User: The target is a Uma2 family endonuclease from Spongiibacteraceae.
Target sequence: MGSPHKTNLYRDLEALPACLRGEIMGGQLITRPSPNGKHIVAASNMSAEYNIPYQKGRGGPGGWWILQEPEVHLVLDEVVVVPDVVGWRKDRMPDIPGSHKFNIVPDWVCEILSPSTASVDRVLKKPLYARYGVEFLWLADLADCTLETFELQGNYWQSTGLFSGNAMVSVQPFEDSAVCLTDLMGDW
Starting binder sequence: QPLSPAERERNRRIFEATMQRLAERYGPLSERAYDFYLELALALGDEALRDLLRIIEQRQRAAAAAAQ

In silico complex, binder last:
Amino acid sequence: MGSPHKTNLYRDLEALPACLRGEIMGGQLITRPSPNGKHIVAASNMSAEYNIPYQKGRGGPGGWWILQEPEVHLVLDEVVVVPDVVGWRKDRMPDIPGSHKFNIVPDWVCEILSPSTASVDRVLKKPLYARYGVEFLWLADLADCTLETFELQGNYWQSTGLFSGNAMVSVQPFEDSAVCLTDLMGDW
Amino acid sequence: QPLSPAERERNRRIFEATMQRLAERYGPLSERAYDFYLELALALGDEALRDLLRIIEQRQRAAAAAAQ
């Protein structure tokens, strides 16, 4: 009798139909539907506003990779997330990977919440990011038109801001930019 | 804010009691899933803990229905 084999959740993730997004947490494949149009617009806006000054260095310091929906492996093939927008300081990831798997813990993560995903993001992913050492976390809630921002302190999130309506956002890690919240989330 | 030792112990008891009820109704979680959720429960405030337990129940109910 051969040795027992581990369930290959990453293969199961790869086999999902295109209408589902898959993540792996706690030894489980967790799926959710593809995002709606408002979510897609917000992710595009969020990425664009910080990519120009922080990745390209135009009107800002550069020194970052700012990417949309990369497959992030907090543990290769075992803890796999797909955050909406992600940042790494180039000092920590000087070259992007040759494959689709980003196996370096992000410095910044932004999750854009919809009603169907908000609990998973707040209850599972937010503590998960703290456990693996993501330094900055942003939660953009499209239903409330709010942005909550956090900095990791030890194993816990310290709130660094709560923005609503048409507030100007200038907060870690992108404090050199001041961006109107509606430019980040969409003008609805 | 970190939970106090008393808050962590209360959360553990609530989590364990809930997992026992869900295991009787829908079948037990795998050891890996149980440990993952327990670690979360020991770090969550009251509202987030309730949300966690609801997520676990919804997933266990769906898994049990799929096995029929």
The interfaces are model-built and the binding effects are scored from them by computation, so nothing here is measured.
First candidate: Phe36Tyr + Asp51Ala + Arg59Glu. True or false: this variant is predicted to bind the target less tightly than the starting design does.

Reply: In the starting design, Phe36 on the binder's helix 2 packs against the target's Met25 and Gly26. On helix 3, Asp51 only grazes the target's Val123, while the Arg59 side chain hydrogen-bonds to the backbone of the target's Leu29 and packs on Ile30. True: the prediction is much weaker binding, so the starting design stands. Tyr36 keeps both of its predecessor's contacts and Ala51 still makes only light ones, but Glu59 keeps Ile30 and loses the hydrogen bond. That loss may contribute, though three substitutions arrive together and none can be singled out.

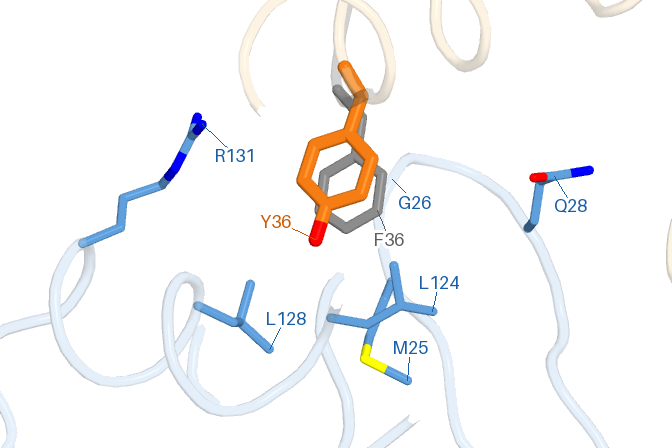
Phe36Tyr in close-up, with the old side chain gray, the new one orange, and the target's Met25, Gly26, Gln28, Leu124, Leu128 and Arg131 blue. Each close-up shows one of several predicted models, with close polar atoms joined by dashes; the text follows the consensus of the predictions, so the two can differ.

User: Next, Ala33Gly + Leu40Gln + Arg59Glu. Any predicted binding benefit from it?

Reply: Ala33 and Leu40 both sit on helix 2. Ala33 packs on the target's Gln28, and Leu40 on the target's Leu124 and Pro127. Arg59 has the Leu29 hydrogen bond and Ile30 contact already described. None is predicted; the combination is a large liability, and the starting design remains the reference. The model no longer finds a reliable placement for this variant, so its new contacts can't be read. One plausible factor is Gln40, which puts a polar group where leucine met a greasy patch.

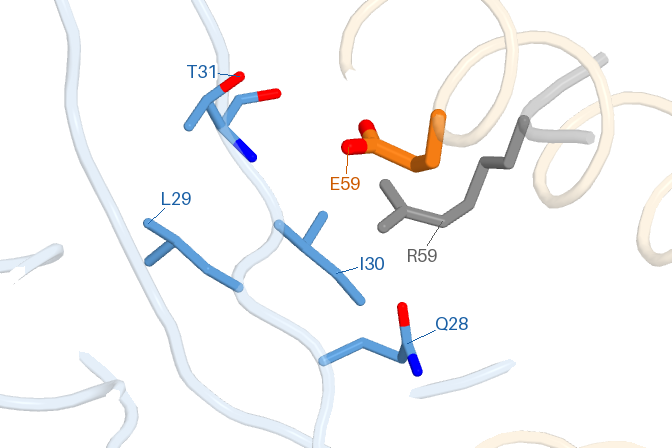
Arg59Glu in close-up, with the target's Gln28, Leu29, Ile30 and Thr31.

User: What happens to predicted binding if we go with Arg32Glu + Asp35Arg + Arg59Gln?

Reply: Arg32, on helix 2, packs on the target's Gly27 and forms a salt bridge with its Glu78. Asp35 has no steady contact with the target, and Arg59 is as before. Binding is predicted to improve, so all three substitutions are carried forward. Glu32 gives up the salt bridge but packs on both Gly26 and Gly27. Arg35 still touches nothing steadily, Gln59 packs on Ile30, and the unchanged Ile55 gains the target's Leu124. The contacts don't show which change helps; they do suggest that the salt bridge to Glu78 is dispensable.

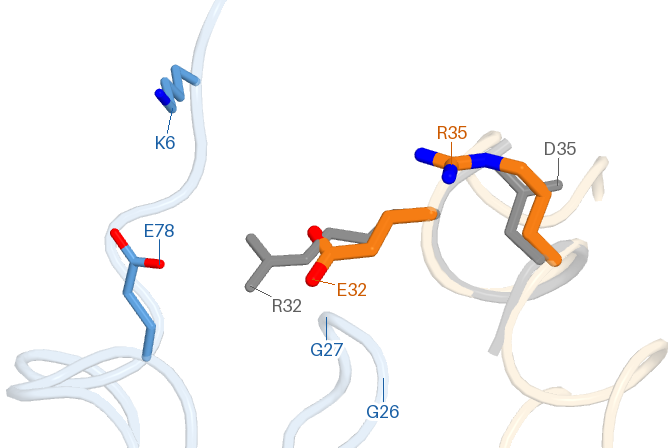
Arg32Glu and Asp35Arg in close-up, with the target's Lys6, Gly26, Gly27 and Glu78.

User: Now Leu29Ile + Glu32Gln + Ala33Leu + Gln59Asp. State whether this is predicted to be favourable or unfavourable for binding.

Reply: The binder's own Leu29, in a loop, brushes the target's Gln28. Glu32 packs on Gly26 and Gly27, Ala33 on Gln28, and Gln59 on Ile30. Unfavourable, and by a large margin in the prediction; the best design so far is unchanged. The modelled complex loses its dependable arrangement, leaving no new contacts to compare. Leu33 is much bulkier than alanine and may crowd the surface there, but the other three substitutions could share the blame.

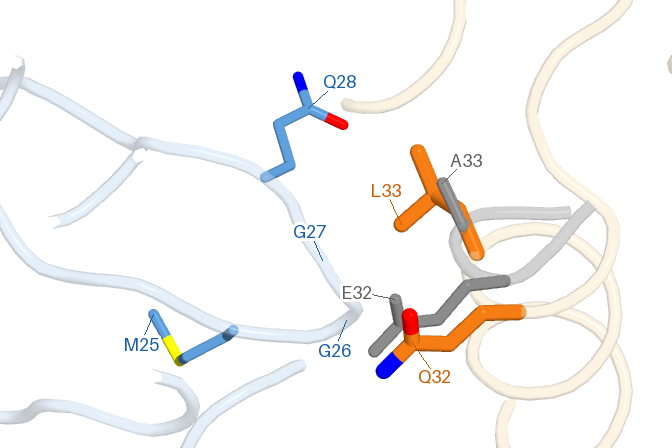
Glu32Gln and Ala33Leu in close-up, with the target's Met25, Gly26, Gly27 and Gln28.

User: Should Glu32Arg + Leu44Gln + Ala62Glu be considered a downgrade from the best design so far?

Reply: Glu32 packs on the target's two glycines, Gly26 and Gly27. Leu44, in the loop between helices 2 and 3, lightly touches Val123, and Ala62 on helix 3 has no steady contact. No, it is essentially a lateral move by prediction, and none of the three is carried forward. Arg32 recovers the salt bridge with Glu78 while keeping Gly27, the Gln44 side chain hydrogen-bonds to the backbone of Val123, and Glu62 just reaches Thr31. These additions bring no visible gain, and the contacts don't say why.

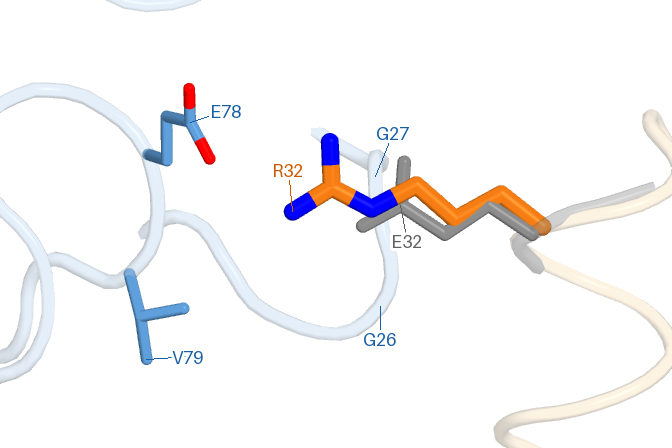
Glu32Arg in close-up, with the target's Gly26, Gly27, Glu78 and Val79.

User: Next candidate: Glu32Tyr + Tyr37Thr + Leu52Tyr. True or false: it is predicted to bind less tightly than the best design so far.

Reply: Glu32 rests on Gly26 and Gly27. Tyr37, also on helix 2, hydrogen-bonds to the target's Gln28 and packs on Gln28 and Leu124, while Leu52 on helix 3 packs on Val123. True, and the predicted drop is large, so nothing is kept. The model can't place this variant with confidence. Thr37 is small and has no aromatic ring, so it probably can't replace tyrosine's broad packing, though the changes at 32 and 52 are not ruled out.

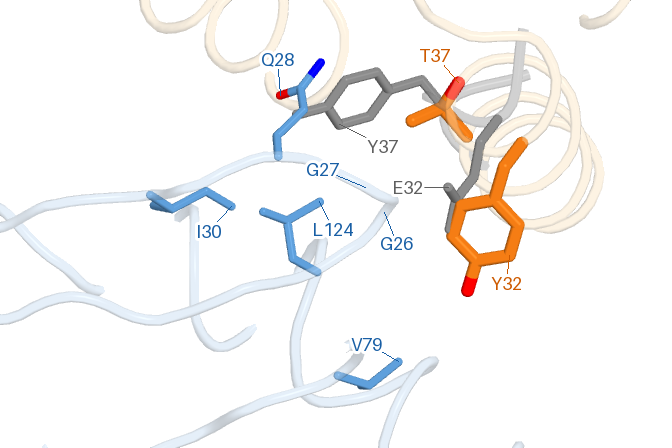
Glu32Tyr and Tyr37Thr in close-up, with the target's Gly26, Gly27, Gln28, Ile30, Val79 and Leu124.

User: Any predicted binding benefit from Glu32Gln + Leu44Gln + Ala63Gln?

Reply: Glu32 and Leu44 have the contacts already given: the glycine pair for one, a light touch on Val123 for the other. Ala63, near the end of helix 3, has no steady contact. Yes, a predicted benefit, and all three glutamines are carried forward. Gln32 keeps both glycines, Gln44 lightly meets Val123 and Pro127, and Gln63 now touches the target's Gln28. A polar side chain at 63 may suit that polar neighbour, but the gain belongs to the set.

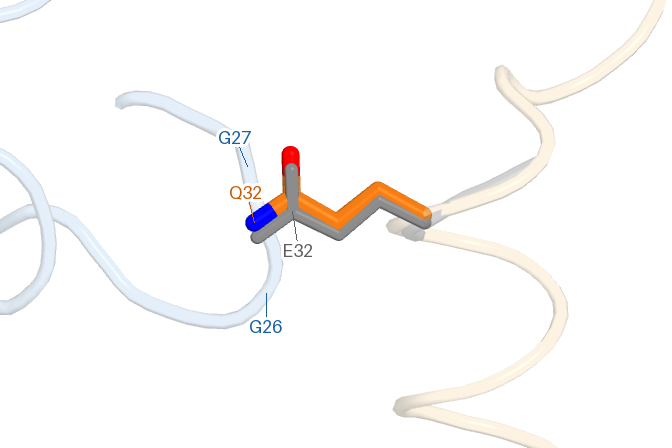
Glu32Gln in close-up, with the target's Gly26 and Gly27.

User: What happens to predicted binding if we go with Gln32Ile + Phe36Tyr + Glu39Arg + Gln63Phe?

Reply: Gln32 packs on Gly26 and Gly27, Phe36 on Met25 and Gly26, and Gln63 lightly touches Gln28. Glu39, on helix 2, forms a salt bridge with the target's Arg131. Binding is predicted to get much weaker, and the best design so far stays. Ile32 contacts the glycines only lightly, Tyr36 holds its contacts, and Phe63 grazes Gln28 and Leu29. Arg39 now faces Arg131 with the same charge, and that repulsion is a likely contributor.

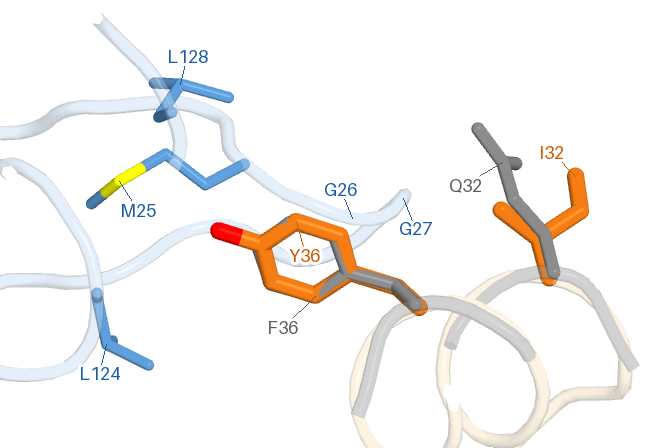
Phe36Tyr and Gln32Ile in close-up, with the target's Met25, Gly26, Gly27, Leu124 and Leu128.

User: Leu40Arg + Ala48Gly + Asp51Tyr + Ile55Gln: favourable or unfavourable for predicted binding?

Reply: Leu40 packs on Leu124 and Pro127. On helix 3, Ala48 and Asp51 make only light contacts, around Val123 and Ser119, whereas Ile55 packs on Ser119, Val120, Val123 and Leu124. Unfavourable, with a large predicted loss; no substitution is kept. No trustworthy pose emerges. Arg40 and Gln55 both put polarity where greasy side chains had packed, which may well hurt, but the four changes can't be separated.

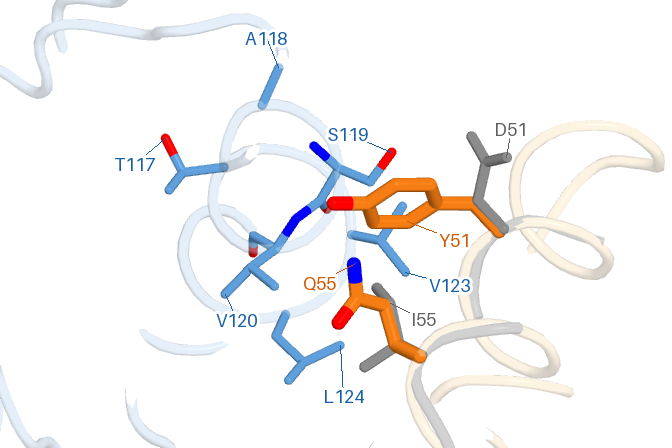
Ile55Gln and Asp51Tyr in close-up, the variant laid onto the earlier design's pose, with the target's Thr117, Ala118, Ser119, Val120, Val123 and Leu124.

User: Should Ala33Pro + Leu52Tyr + Gln59Leu be considered a downgrade?

Reply: Ala33 packs on Gln28, Leu52 on Val123, and the Gln59 side chain hydrogen-bonds to the backbone of the target's Leu29. Yes, a steep downgrade by prediction, and the best design so far holds. Again the model gives no dependable interface. Leu59 has no polar group in its side chain to make that hydrogen bond, a probable cost alongside whatever the other two substitutions do.

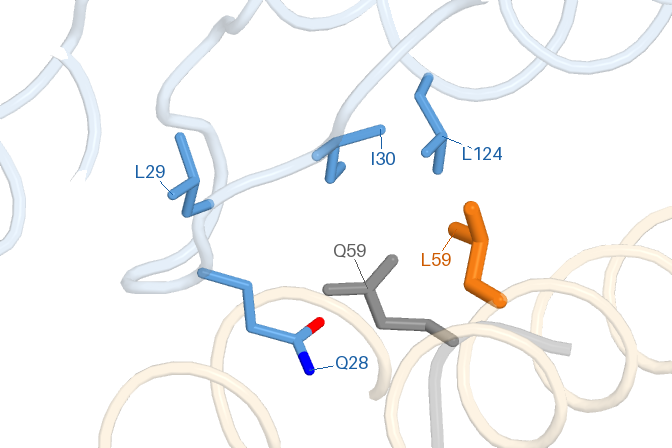
Gln59Leu in close-up, with the target's Gln28, Leu29, Ile30 and Leu124.

User: Take Phe36Leu + Gln59Glu + Gln63Arg. True or false: it is predicted to bind less tightly than the best design so far.

Reply: Phe36 packs on Met25 and Gly26, the Gln59 side chain holds the Leu29 backbone, and Gln63 lightly touches Gln28. True; much weaker binding is predicted, and nothing carries forward. The variant's placement is too uncertain to read contacts from. Leu36 is still greasy but lacks the flat aromatic ring, which may matter, though this set doesn't isolate it.

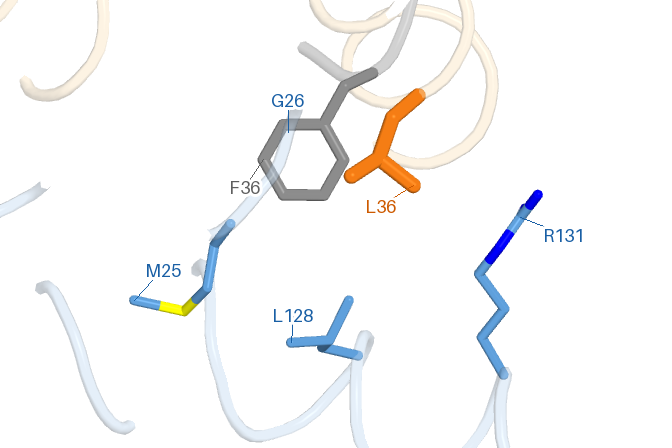
Phe36Leu in close-up, with the target's Met25, Gly26, Leu128 and Arg131.

User: Any predicted binding benefit from Phe36Tyr + Leu40Phe + Leu52Met + Ile55Gln?

Reply: All four old residues pack on the target: Phe36 on Met25 and Gly26, Leu40 on Leu124 and Pro127, Leu52 on Val123, and Ile55 on Ser119, Val120, Val123 and Leu124. None; it is predicted to be a serious liability, so all four stay as they were. The model loses confidence in how the partners meet. Gln55 swaps a greasy side chain for a polar one among mostly greasy neighbours, a likely part of the trouble.

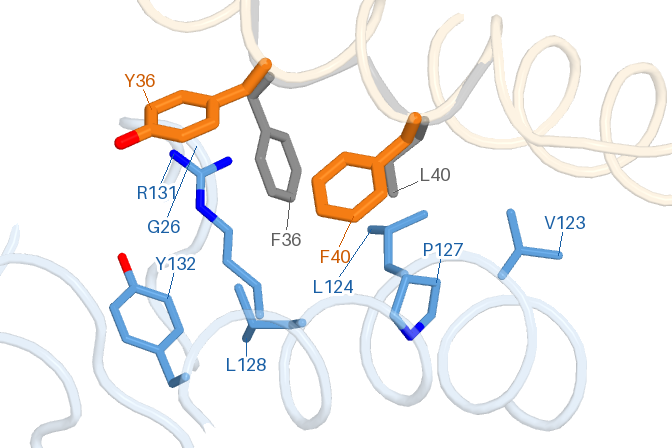
Phe36Tyr and Leu40Phe in close-up, the variant laid onto the earlier design's pose, with the target's Gly26, Val123, Leu124, Pro127, Leu128, Arg131 and Tyr132.

User: What happens to predicted binding if we go with Glu7Gln + Ala17Arg + Leu49Phe + Ile56Val?

Reply: Glu7 and Ala17 are on helix 1, Leu49 and Ile56 on helix 3, and none has a steady contact with the target. Binding is predicted to improve, and all four substitutions are carried forward. The new residues don't steadily touch the target either, so the contacts leave this gain unexplained.

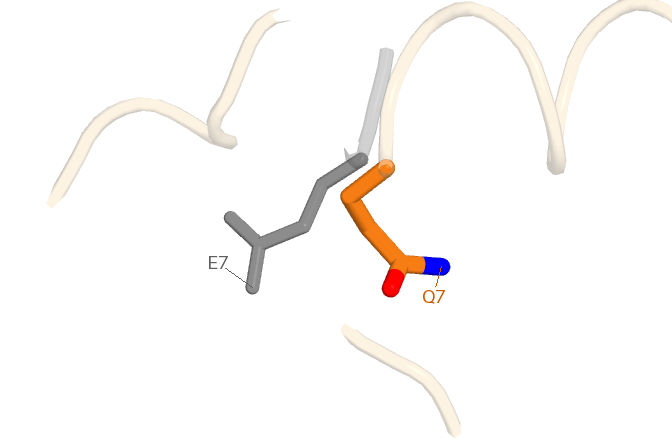
Glu7Gln in close-up, with no target residue near enough to be drawn.

User: State whether Glu31Lys + Gln44Asn + Gln59Arg is predicted to be favourable or unfavourable for binding.

Reply: Glu31, on helix 2, has no steady contact. The Gln44 side chain hydrogen-bonds to the backbone of Val123; that of Gln59 does so to the backbone of Leu29, and it also packs on Gln28. Unfavourable, with a large predicted loss, so the best design so far stays. Lys31 touches nothing steadily, and Arg59 keeps the Leu29 bond while packing on Ile30. Asn44, one carbon shorter than glutamine, loses its contact. Elsewhere, Pro2 gains Tyr156 and Leu40 gains Leu124, but Ile55 loses Val120 and Leu124, and Gln60 loses a hydrogen bond to Gln28. The shorter reach at 44 may contribute, but it isn't tested alone.

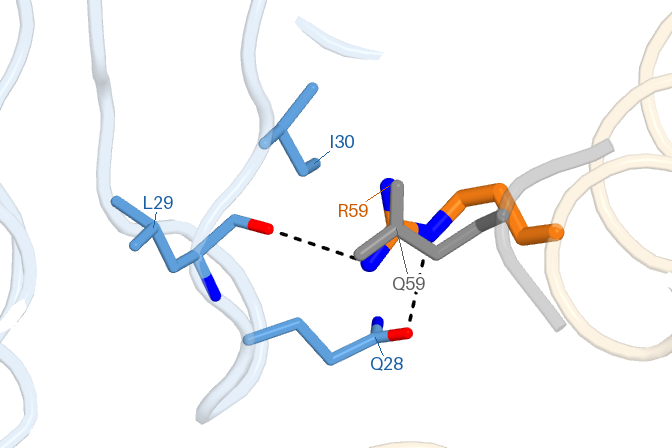
Gln59Arg in close-up, with the target's Gln28, Leu29 and Ile30.

User: And Gln32Glu + Phe36Trp + Gly45Asp: a downgrade from the best design so far?

Reply: Gln32 packs on Gly26 and Gly27, Phe36 on Met25 and Gly26, and Gly45, in the loop, has no steady contact. No, the prediction is a lateral move, and the substitutions are not adopted. Glu32 keeps both glycines and Asp45 stays clear of the target. Trp36, with its larger ring system, adds Ile30 and Leu124, and Asp51 gains Ser119. Against that, Tyr37 loses Leu124 and Gln60 its hydrogen bond to Gln28, so gains and losses may roughly cancel.

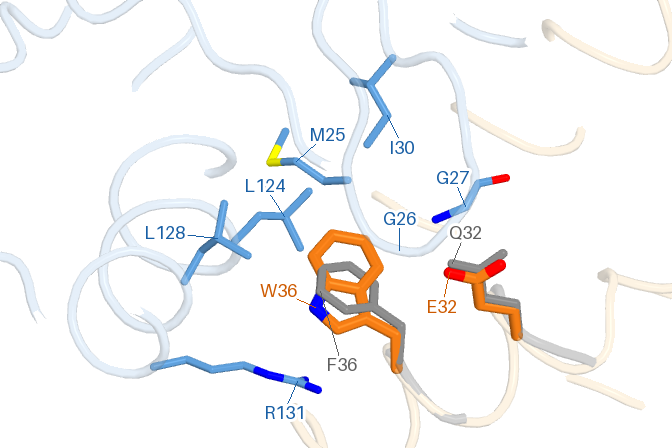
Phe36Trp and Gln32Glu in close-up, with the target's Met25, Gly26, Gly27, Ile30, Leu124, Leu128 and Arg131.

User: Which design is the best overall?

Reply: It is the one that took in the Glu7Gln + Ala17Arg + Leu49Phe + Ile56Val set, on top of Arg32Gln, Asp35Arg, Leu44Gln, Arg59Gln and Ala63Gln relative to the start. Its predicted binding is far better than the starting design's, with a confidently modelled interface.
Final binder sequence: QPLSPAQRERNRRIFERTMQRLAERYGPLSEQAYRFYLELALAQGDEAFRDLLRIVEQQQRAQAAAAQ

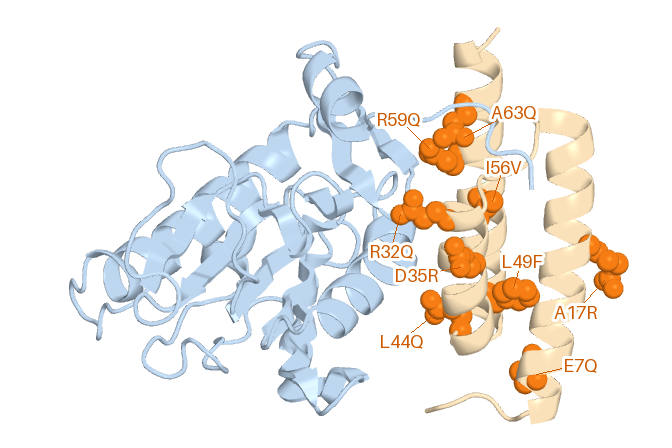
The whole final complex, with the target pale blue, the binder pale orange, and the side chains that differ from the start shown as orange spheres.

User: So what does this target want from a binder?

Reply: The predictions favor two helices with a greasy centre and a polar rim. At the centre, Leu40, Leu52 and Ile55 pack around the target's Val123, Leu124 and Pro127. Every set that alters them is predicted to fare far worse, including the one with the milder Leu52Met, so keep them greasy and avoid polar or charged replacements.

Position 36 favors an aromatic ring. Phenylalanine serves well and tryptophan looks tolerated, while the sets with tyrosine or leucine all do badly. Keep Tyr37, which both packs and hydrogen-bonds, and leave Ala33 alone: glycine, leucine and proline there all appear in failing sets.

Around the rim, position 59 favors glutamine, whose side chain can hold the Leu29 backbone. Sets with an acid or leucine there do badly; arginine can make the same bond, but its return coincides with a large loss. Glutamine also looks good at 44 and 63. Position 32 is more forgiving: arginine, glutamate and glutamine all appear in sets that hold level or better, while tyrosine and isoleucine appear only in poor ones. At 39, a negative charge facing Arg131 looks worth keeping.

All of these substitutions were tested in groups, so the lessons about single positions are leads, not proof. The predicted gain from residues that never steadily touch the target is a reminder that contacts don't explain everything.